User: The target is a lysozyme inhibitor LprI N-terminal domain-containing protein from Rhodanobacter sp. B04: MIRIFLRLFLVLGSTQCLAQKADYELMPKKVLLQMTTVNVLIPQARSQQADFQSAIGEAMASRVASCELRHLEGTTTDSEARVLYFTWGAGQKREKEEVVAKFGNDDYTSAIAKYVDAVSDCLEETILLKKKLLEIAQASP

The starting minibinder is: MNLEELKEEFKELFKEVKDKLSPEDRALFSFALDVFSAWIKKYEENKDNPEKAKLYKEFIEKFFKVKYDELEKFKKSS

Here is the predicted structure of the unmutated complex.
């Protein structure tokens, strides 16, 4: 899914679709955050679960990323969601100066802080799940 | 190595390879550095809670390792 979706975006970008330069301004916050989840939250969560067996690690990464998405949906403004998408979620060519010039330093900084808060809150949920899995493994010789 | 030392190490690598990066990669790694800074601040604000502090530090170290390894690949383009 992710590879096909990324290839589709790259192909569209390669055909020089002019609509692409305004994509994020027309996208609903939900779509912006879903794209950021696919391109940022899932890969990051997967890297945090690398010490588990692949299937368990993927299931945990999916749970963590879903938790983070729900938090971002509830805490970000439309502008903050655009910052996250514009900088990370889209994979678009963007200089940092362009991002700050377009959204302002306050929205840039706030988007980062809300991303960090979402990840922080969802790490605690992951710990409880990890503890349960360890208890089950130890109880089953 | 403490988290500020990791941040400085990342900044030095970024400076070293910056001219070899596409505009998109420069933006991504610059944003990653800003995220890293915000994570360190979050860690510092929670140092009095040992369980949270450990969690944040481990996450930040893994985030750093992933991004540092990605960035380091650009040194080998000679």
């Amino acid at each position: 899914m992710i590879r096909i979706f990324l290839r589709l975006f790259l192909v569209l970008g390669s055909t020089q679709c002019l609509a692409q330069k305004a994509d994020y301004e027309l996208m609903p916050k939900k779509v912006l955050l879903q794209m950021t989840t696919v391109n940022v939250l899932i890969p990051q969560a997967r890297s945090q679960q690398a010490d588990f067996q692949s299937a368990i690690g993927e299931a945990m990464a999916s749970r963590v990323a879903s938790c983070e998405l729900r938090h971002l949906e509830g805490t970000t403004t439309d502008s903050e969601a655009r910052v996250l998408y514009f900088t990370w979620g889209a994979g678009q060519k963007r200089e940092k100066e362009e991002v700050v010039a377009k959204f302002g330093n306050d929205d840039y900084t706030s988007a980062i802080a809300k991303y960090v808060d979402a990840v922080s809150d969802c790490l605690e949920e992951t710990i409880l799940l990890k503890k349960k899995l360890l208890e089950i493994a130890q109880a089953s010789p | 190595m403490n988290l500020e030392e990791l941040k400085e190490e990342f900044k030095e690598l970024f400076k070293e390879v910056k001219d070899k990066l596409s505009p998109e990669d420069r933006a991504l790694f610059s944003f990653a550095l800003d995220v890293f800074s915000a994570w360190i601040k979050k860690y510092e604000e929670n140092k009095d809670n040992p369980e949270k502090a450990k969690l944040y530090k481990e996450f930040i170290e893994k985030f750093f390792k992933v991004k540092y390894d990605e960035l380091e690949k650009f040194k080998k383009s000679s």

Where do they meet?

Reply: Binder helices 2 and 3 lie against a helical target surface that includes Q48, W88 and the stretch from Y108 to I127, plus the target's G91–E95 loop. All structures and binding effects here are computed, not measured in a laboratory.

User: The first trial mutates binder helix 2 with F31R and D34K. What happens?

Reply: Predicted affinity is far lower. F31 packs against the target's T87, W88, Y108 and I112, while D34 pairs with target K96 and hydrogen-bonds to Y108. The variant has no reliable pose; positive charges probably suit neither a greasy patch nor a neighboring lysine.

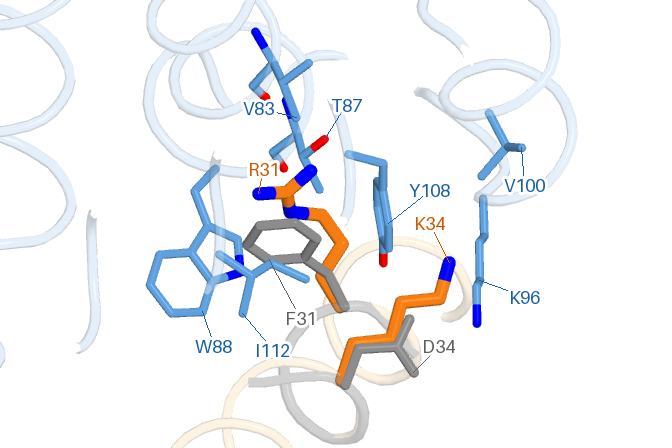
F31R and D34K laid onto the parent's pose near target W88, K96 and Y108, with old side chains gray, new ones orange and target residues blue. These views use one predicted model apiece and draw its polar contacts as dashes; some don't hold up in repeat predictions, and the text doesn't count them.

User: And D34Y alone?

Reply: It is predicted to be strongly deleterious, leaving the pose uncertain. Tyrosine cannot form the salt bridge to target K96, which suggests that aspartate's charge or compact size matters.

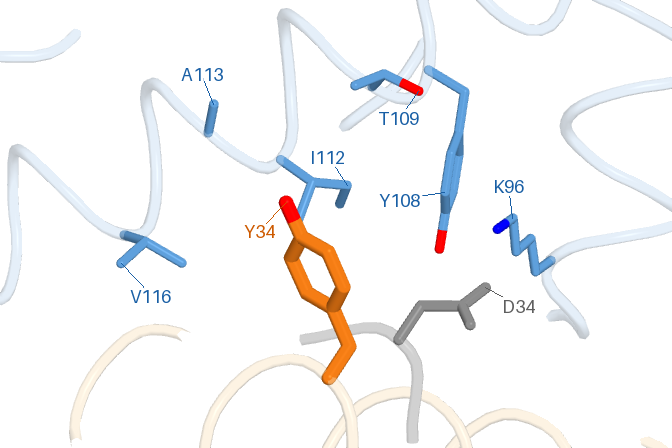
D34Y beside target K96, Y108 and I112.

User: What about K42T in helix 2 with L55T in helix 3?

Reply: The pair scores below the parent, the best design so far. K42 forms a salt bridge with target D117, and L55 rests on target L123, E124 and I127. Short threonines may reach neither site, but no clear pose emerges and their effects cannot be separated.

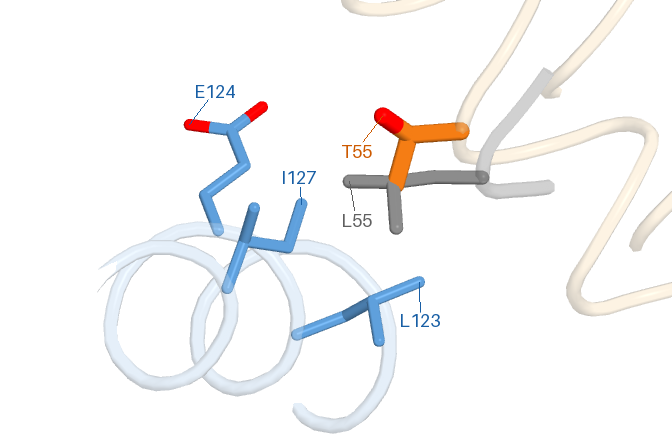
L55T beside target L123, E124 and I127.

User: D34T with K52Q?

Reply: This is expected to be a much weaker binder, with no settled placement. Both mutations remove a charge from a salt bridge, D34's to target K96 and K52's to target E124. Either loss could be responsible.

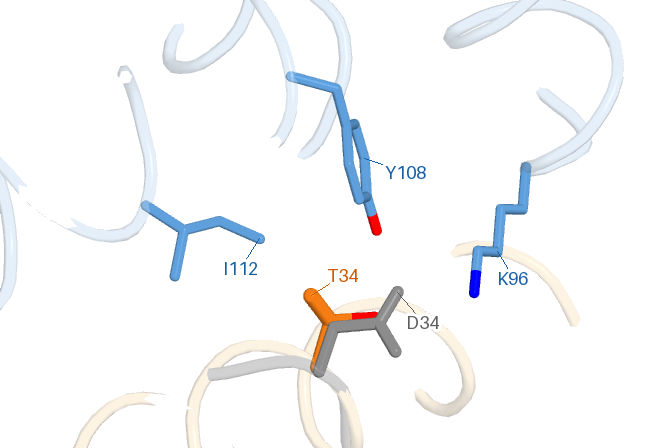
D34T laid onto the parent's pose near target K96, Y108 and I112.

User: How do R26Y and F59K fare?

Reply: They score far below the parent. R26 pairs with target E95, and F59 lies against target Q48, V119 and L123. A charge beside those last two nonpolar residues seems costly, though two mutations and an unresolved pose leave the cause open.

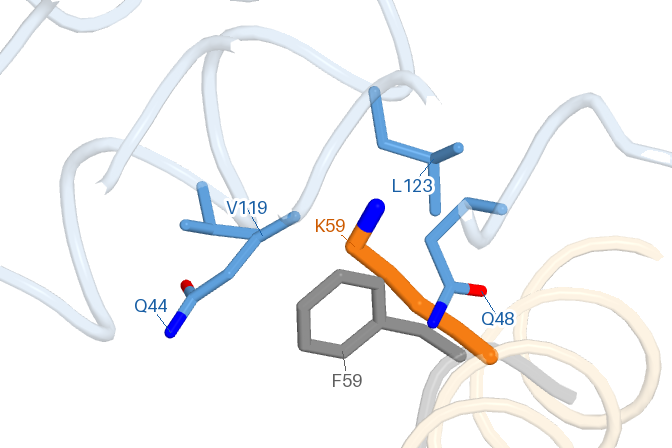
F59K among target Q44, Q48, V119 and L123.

User: W39I, in helix 2?

Reply: Predicted affinity is lower. W39 covers the target's V116 and V119, and the variant cannot be placed with confidence. Isoleucine is hydrophobic too, so the broad ring is probably what is missed.

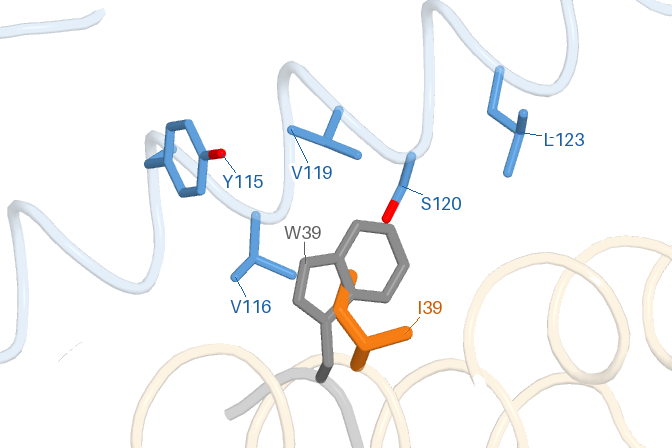
W39I near target Y115, V116 and V119.

User: Y56W, in helix 3?

Reply: The mutation is predicted to be strongly deleterious. Y56 sits against target S120, where a larger ring lacking the hydroxyl may fit poorly. Without a dependable pose, that remains a guess.

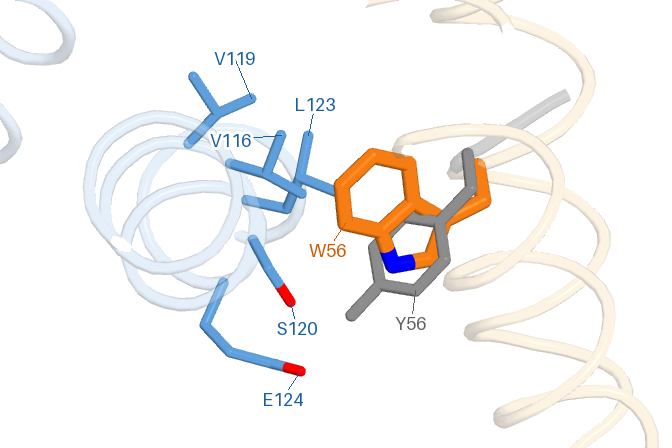
Y56W near target S120, L123 and E124.

User: S30Q with D34E?

Reply: This variant scores below the parent, and its pose is unclear. S30 and D34 both touch target K96. Glutamate keeps the charge, so the longer side chain at either position may upset the local geometry.

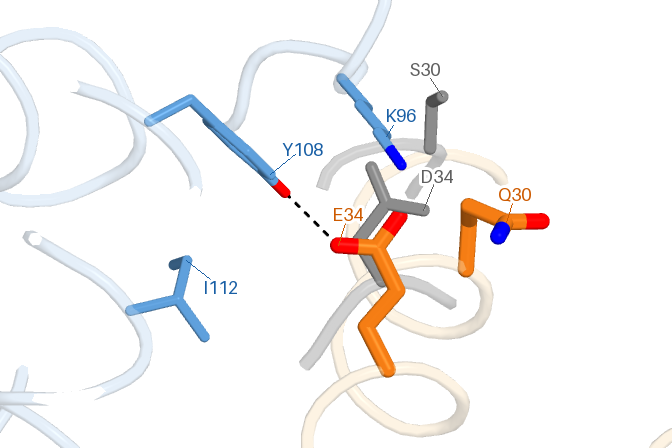
S30Q and D34E beside target K96, Y108 and I112.

User: K62N, in helix 3?

Reply: Predicted affinity is far higher, and this becomes the parent. K62 hydrogen-bonds to the backbone of target Q48; N62 bonds to the backbone of target S47 instead, still packing against Q48. A short, neutral amide may make that close contact more easily than a flexible lysine.

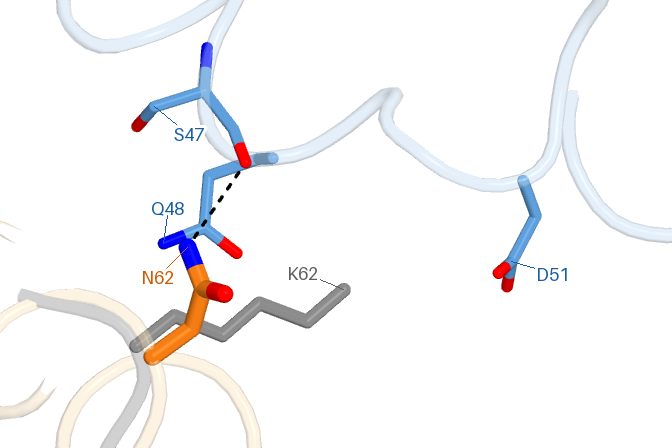
K62N beside target S47, Q48 and D51.

User: On that parent, what do D34Y and L55Y do?

Reply: The result is expected to be a much weaker binder, with no convincing pose. D34's salt bridge to target K96 is given up, and a bulkier ring replaces the leucine on target L123 and I127. D34Y was already harmful alone, so this says little about L55Y.

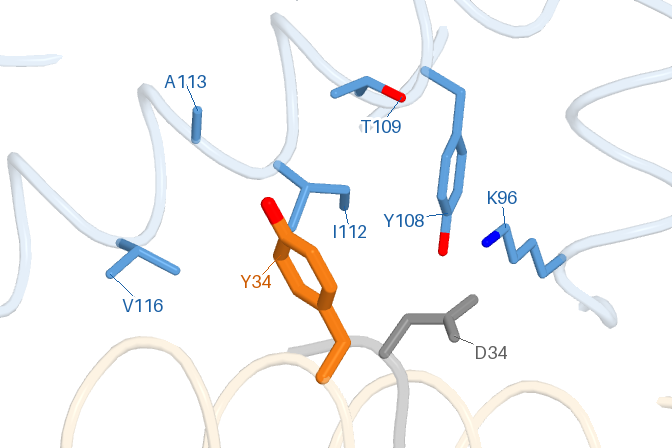
D34Y near target K96, Y108 and I112.

User: V35K, in helix 2?

Reply: It scores far below the parent. V35 nestles against target Y115, and the lysine variant finds no clear placement. A long, charged side chain is probably hard to accommodate in this largely nonpolar spot.

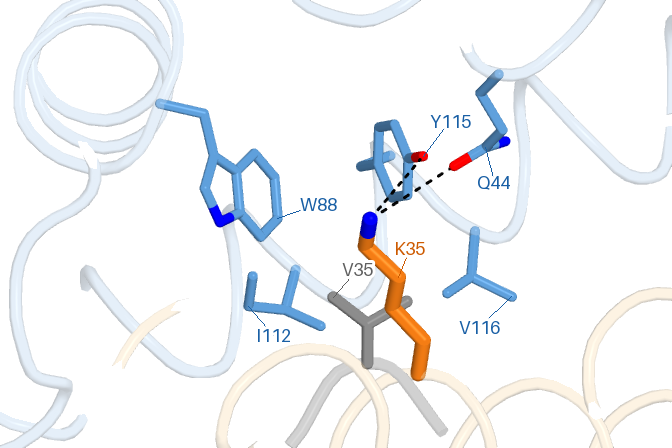
V35K near target W88, I112 and Y115.

User: F31M?

Reply: Predicted affinity is much lower. Methionine still touches target T87, W88 and I112 but loses Y108, and a new hydrogen bond from binder N62 to target Q48 does not compensate. The patch appears to need a flat aromatic ring as well as hydrophobicity.

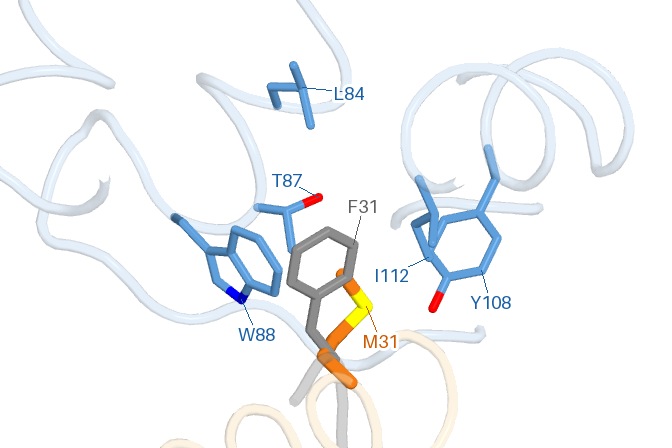
F31M among target T87, W88, Y108 and I112.

User: F31S together with V35W?

Reply: The pair is predicted to be strongly deleterious, and the pose becomes uncertain. Serine removes the ring from target W88 and Y108, while tryptophan may crowd target Y115. Moving the bulk one helical turn along does not seem to work.

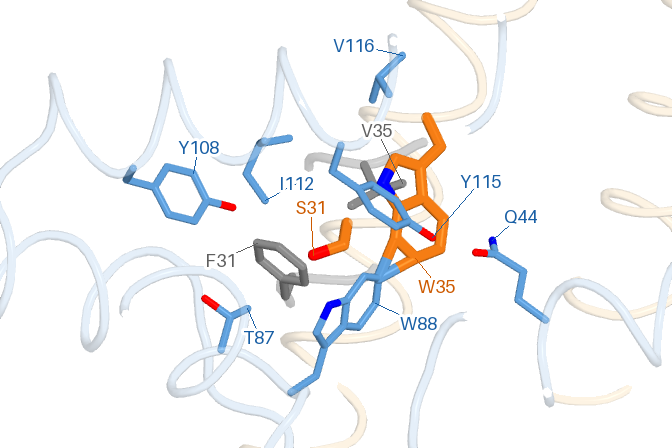
F31S and V35W near target W88, Y108 and Y115.

User: L55Q with F59I?

Reply: Predicted affinity is far lower. L55 and F59 both pack against target L123, with L55 also reaching I127 and F59 reaching V119. Making one polar and the other smaller plausibly weakens that shared cover, though there is no trustworthy pose to confirm it.

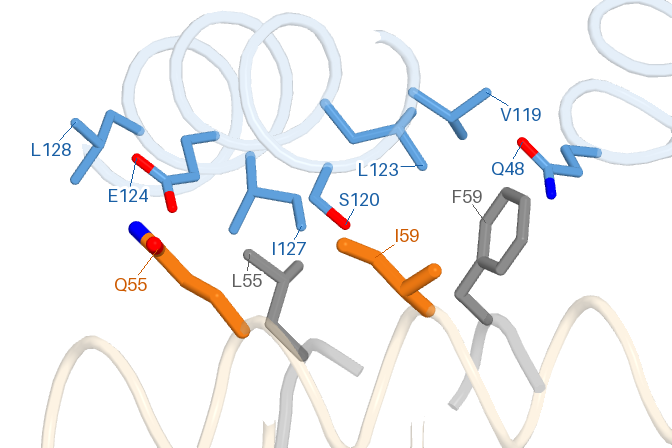
L55Q and F59I near target V119, L123 and I127.

User: E24D in helix 2 with F59Y?

Reply: This scores above the parent and replaces it. E24 packs against target K93; D24 hydrogen-bonds to that residue's backbone and touches target Q92. Y59 keeps the ring's contacts with target Q48, V119 and L123 and the backbone hydrogen bond to Q48, but loses Q44. The new bond to the loop may help, yet neither mutation can be credited alone.

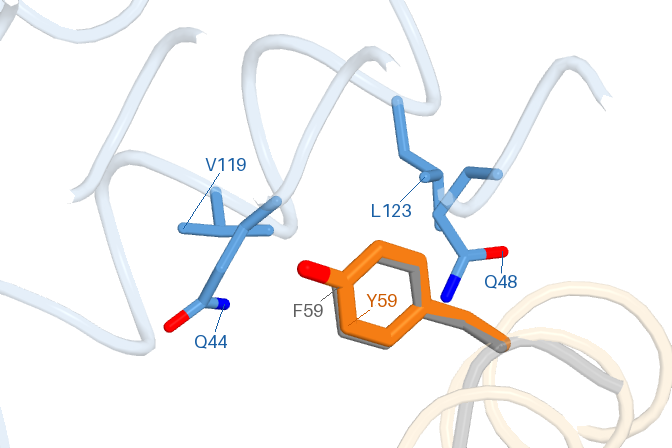
F59Y among target Q44, Q48, V119 and L123.

User: K52Y?

Reply: It is expected to be a much weaker binder. Tyrosine still leans on target E124 but cannot form lysine's salt bridge, and binder V66 loses contact with target S47. The charge probably matters more than the packing.

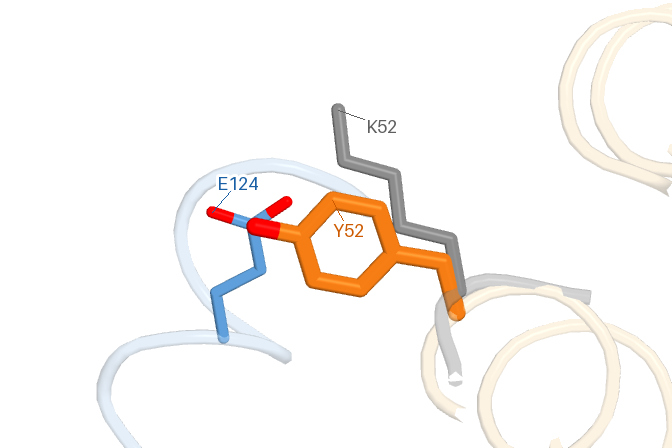
K52Y beside target E124.

User: D24S with V35L?

Reply: Together they score far below the parent. S24 only grazes target K93, losing D24's hydrogen bond, while L35 touches target W88 and Y115 just as valine does. Binder N62 also loses its bond to target S47, although binder R26 gains a salt bridge to target E95. Either a looser hold on the loop or leucine's extra bulk could be responsible.

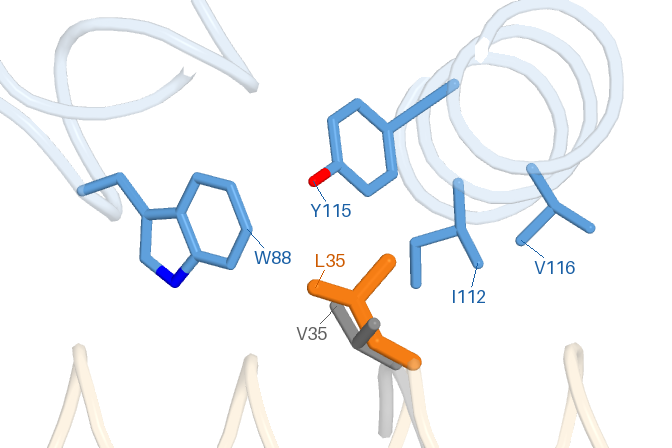
V35L near target W88, I112 and Y115.

User: E9K, in helix 1?

Reply: It is predicted to be neutral, so the parent stays. Neither side chain makes lasting contact with the target. Binder R26 again gains a salt bridge to target E95, without an evident benefit.

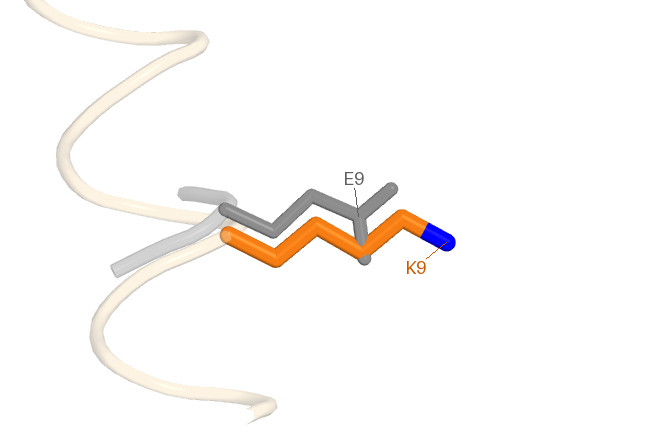
E9K, with no target residue close enough to be drawn.

User: K52L with F63Y, both in helix 3?

Reply: Predicted affinity is much lower, with no firm pose. Leucine gives up the salt bridge to target E124, and tyrosine adds a hydroxyl where F63 packs against target Q44 and W88. The lost charge fits the K52Y result, but F63Y may contribute.

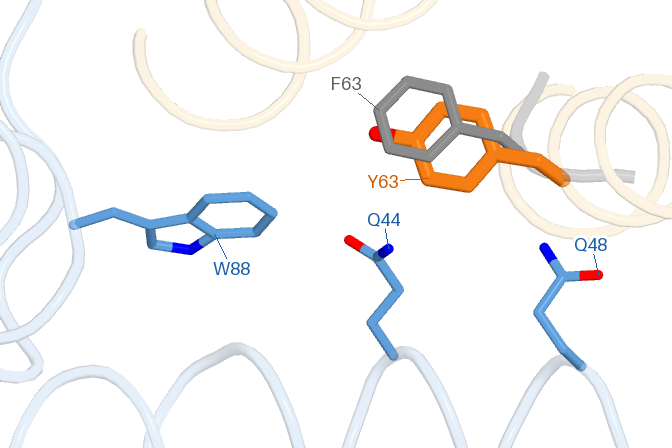
F63Y near target Q44, Q48 and W88.

User: Which design is best overall?

Reply: The one carrying K62N, E24D and F59Y, which has a confidently modelled interface and far higher predicted affinity than the start: MNLEELKEEFKELFKEVKDKLSPDDRALFSFALDVFSAWIKKYEENKDNPEKAKLYKEYIENFFKVKYDELEKFKKSS

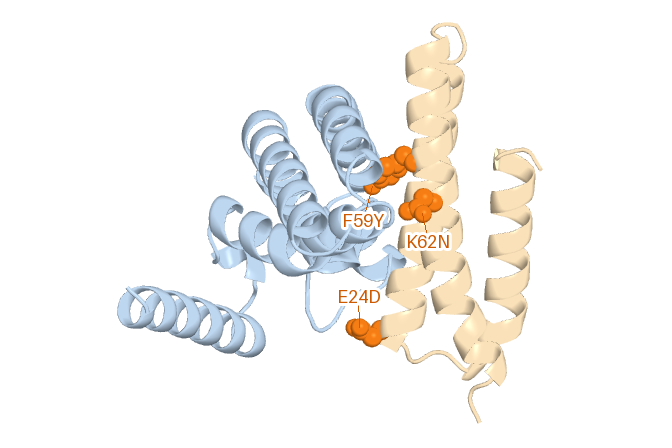
The final complex, with the target pale blue, the binder pale orange and side chains that differ from the start as orange spheres.

User: What does this target want from a binder?

Reply: The predictions favor a closely fitted nonpolar center: binder F31 against target W88 and Y108, small V35 against target Y115, and broad W39 over target V116 and V119. Binder Y56 is preferred to tryptophan beside target S120. Leucine at binder position 55 and an aromatic ring at 59 cover target L123, though both were only varied alongside other mutations.

Around that center, they favor complementary charges, with binder D34 facing target K96, binder K52 facing target E124 and, less certainly, binder K42 facing target D117. Short polar side chains seem to suit the exposed target backbone: binder N62 at S47 and possibly binder D24 at K93.

They argue against putting charges in the nonpolar center, removing the salt bridges of binder D34 and K52, or replacing the rings of binder F31 and W39 with nonaromatic side chains, even hydrophobic ones.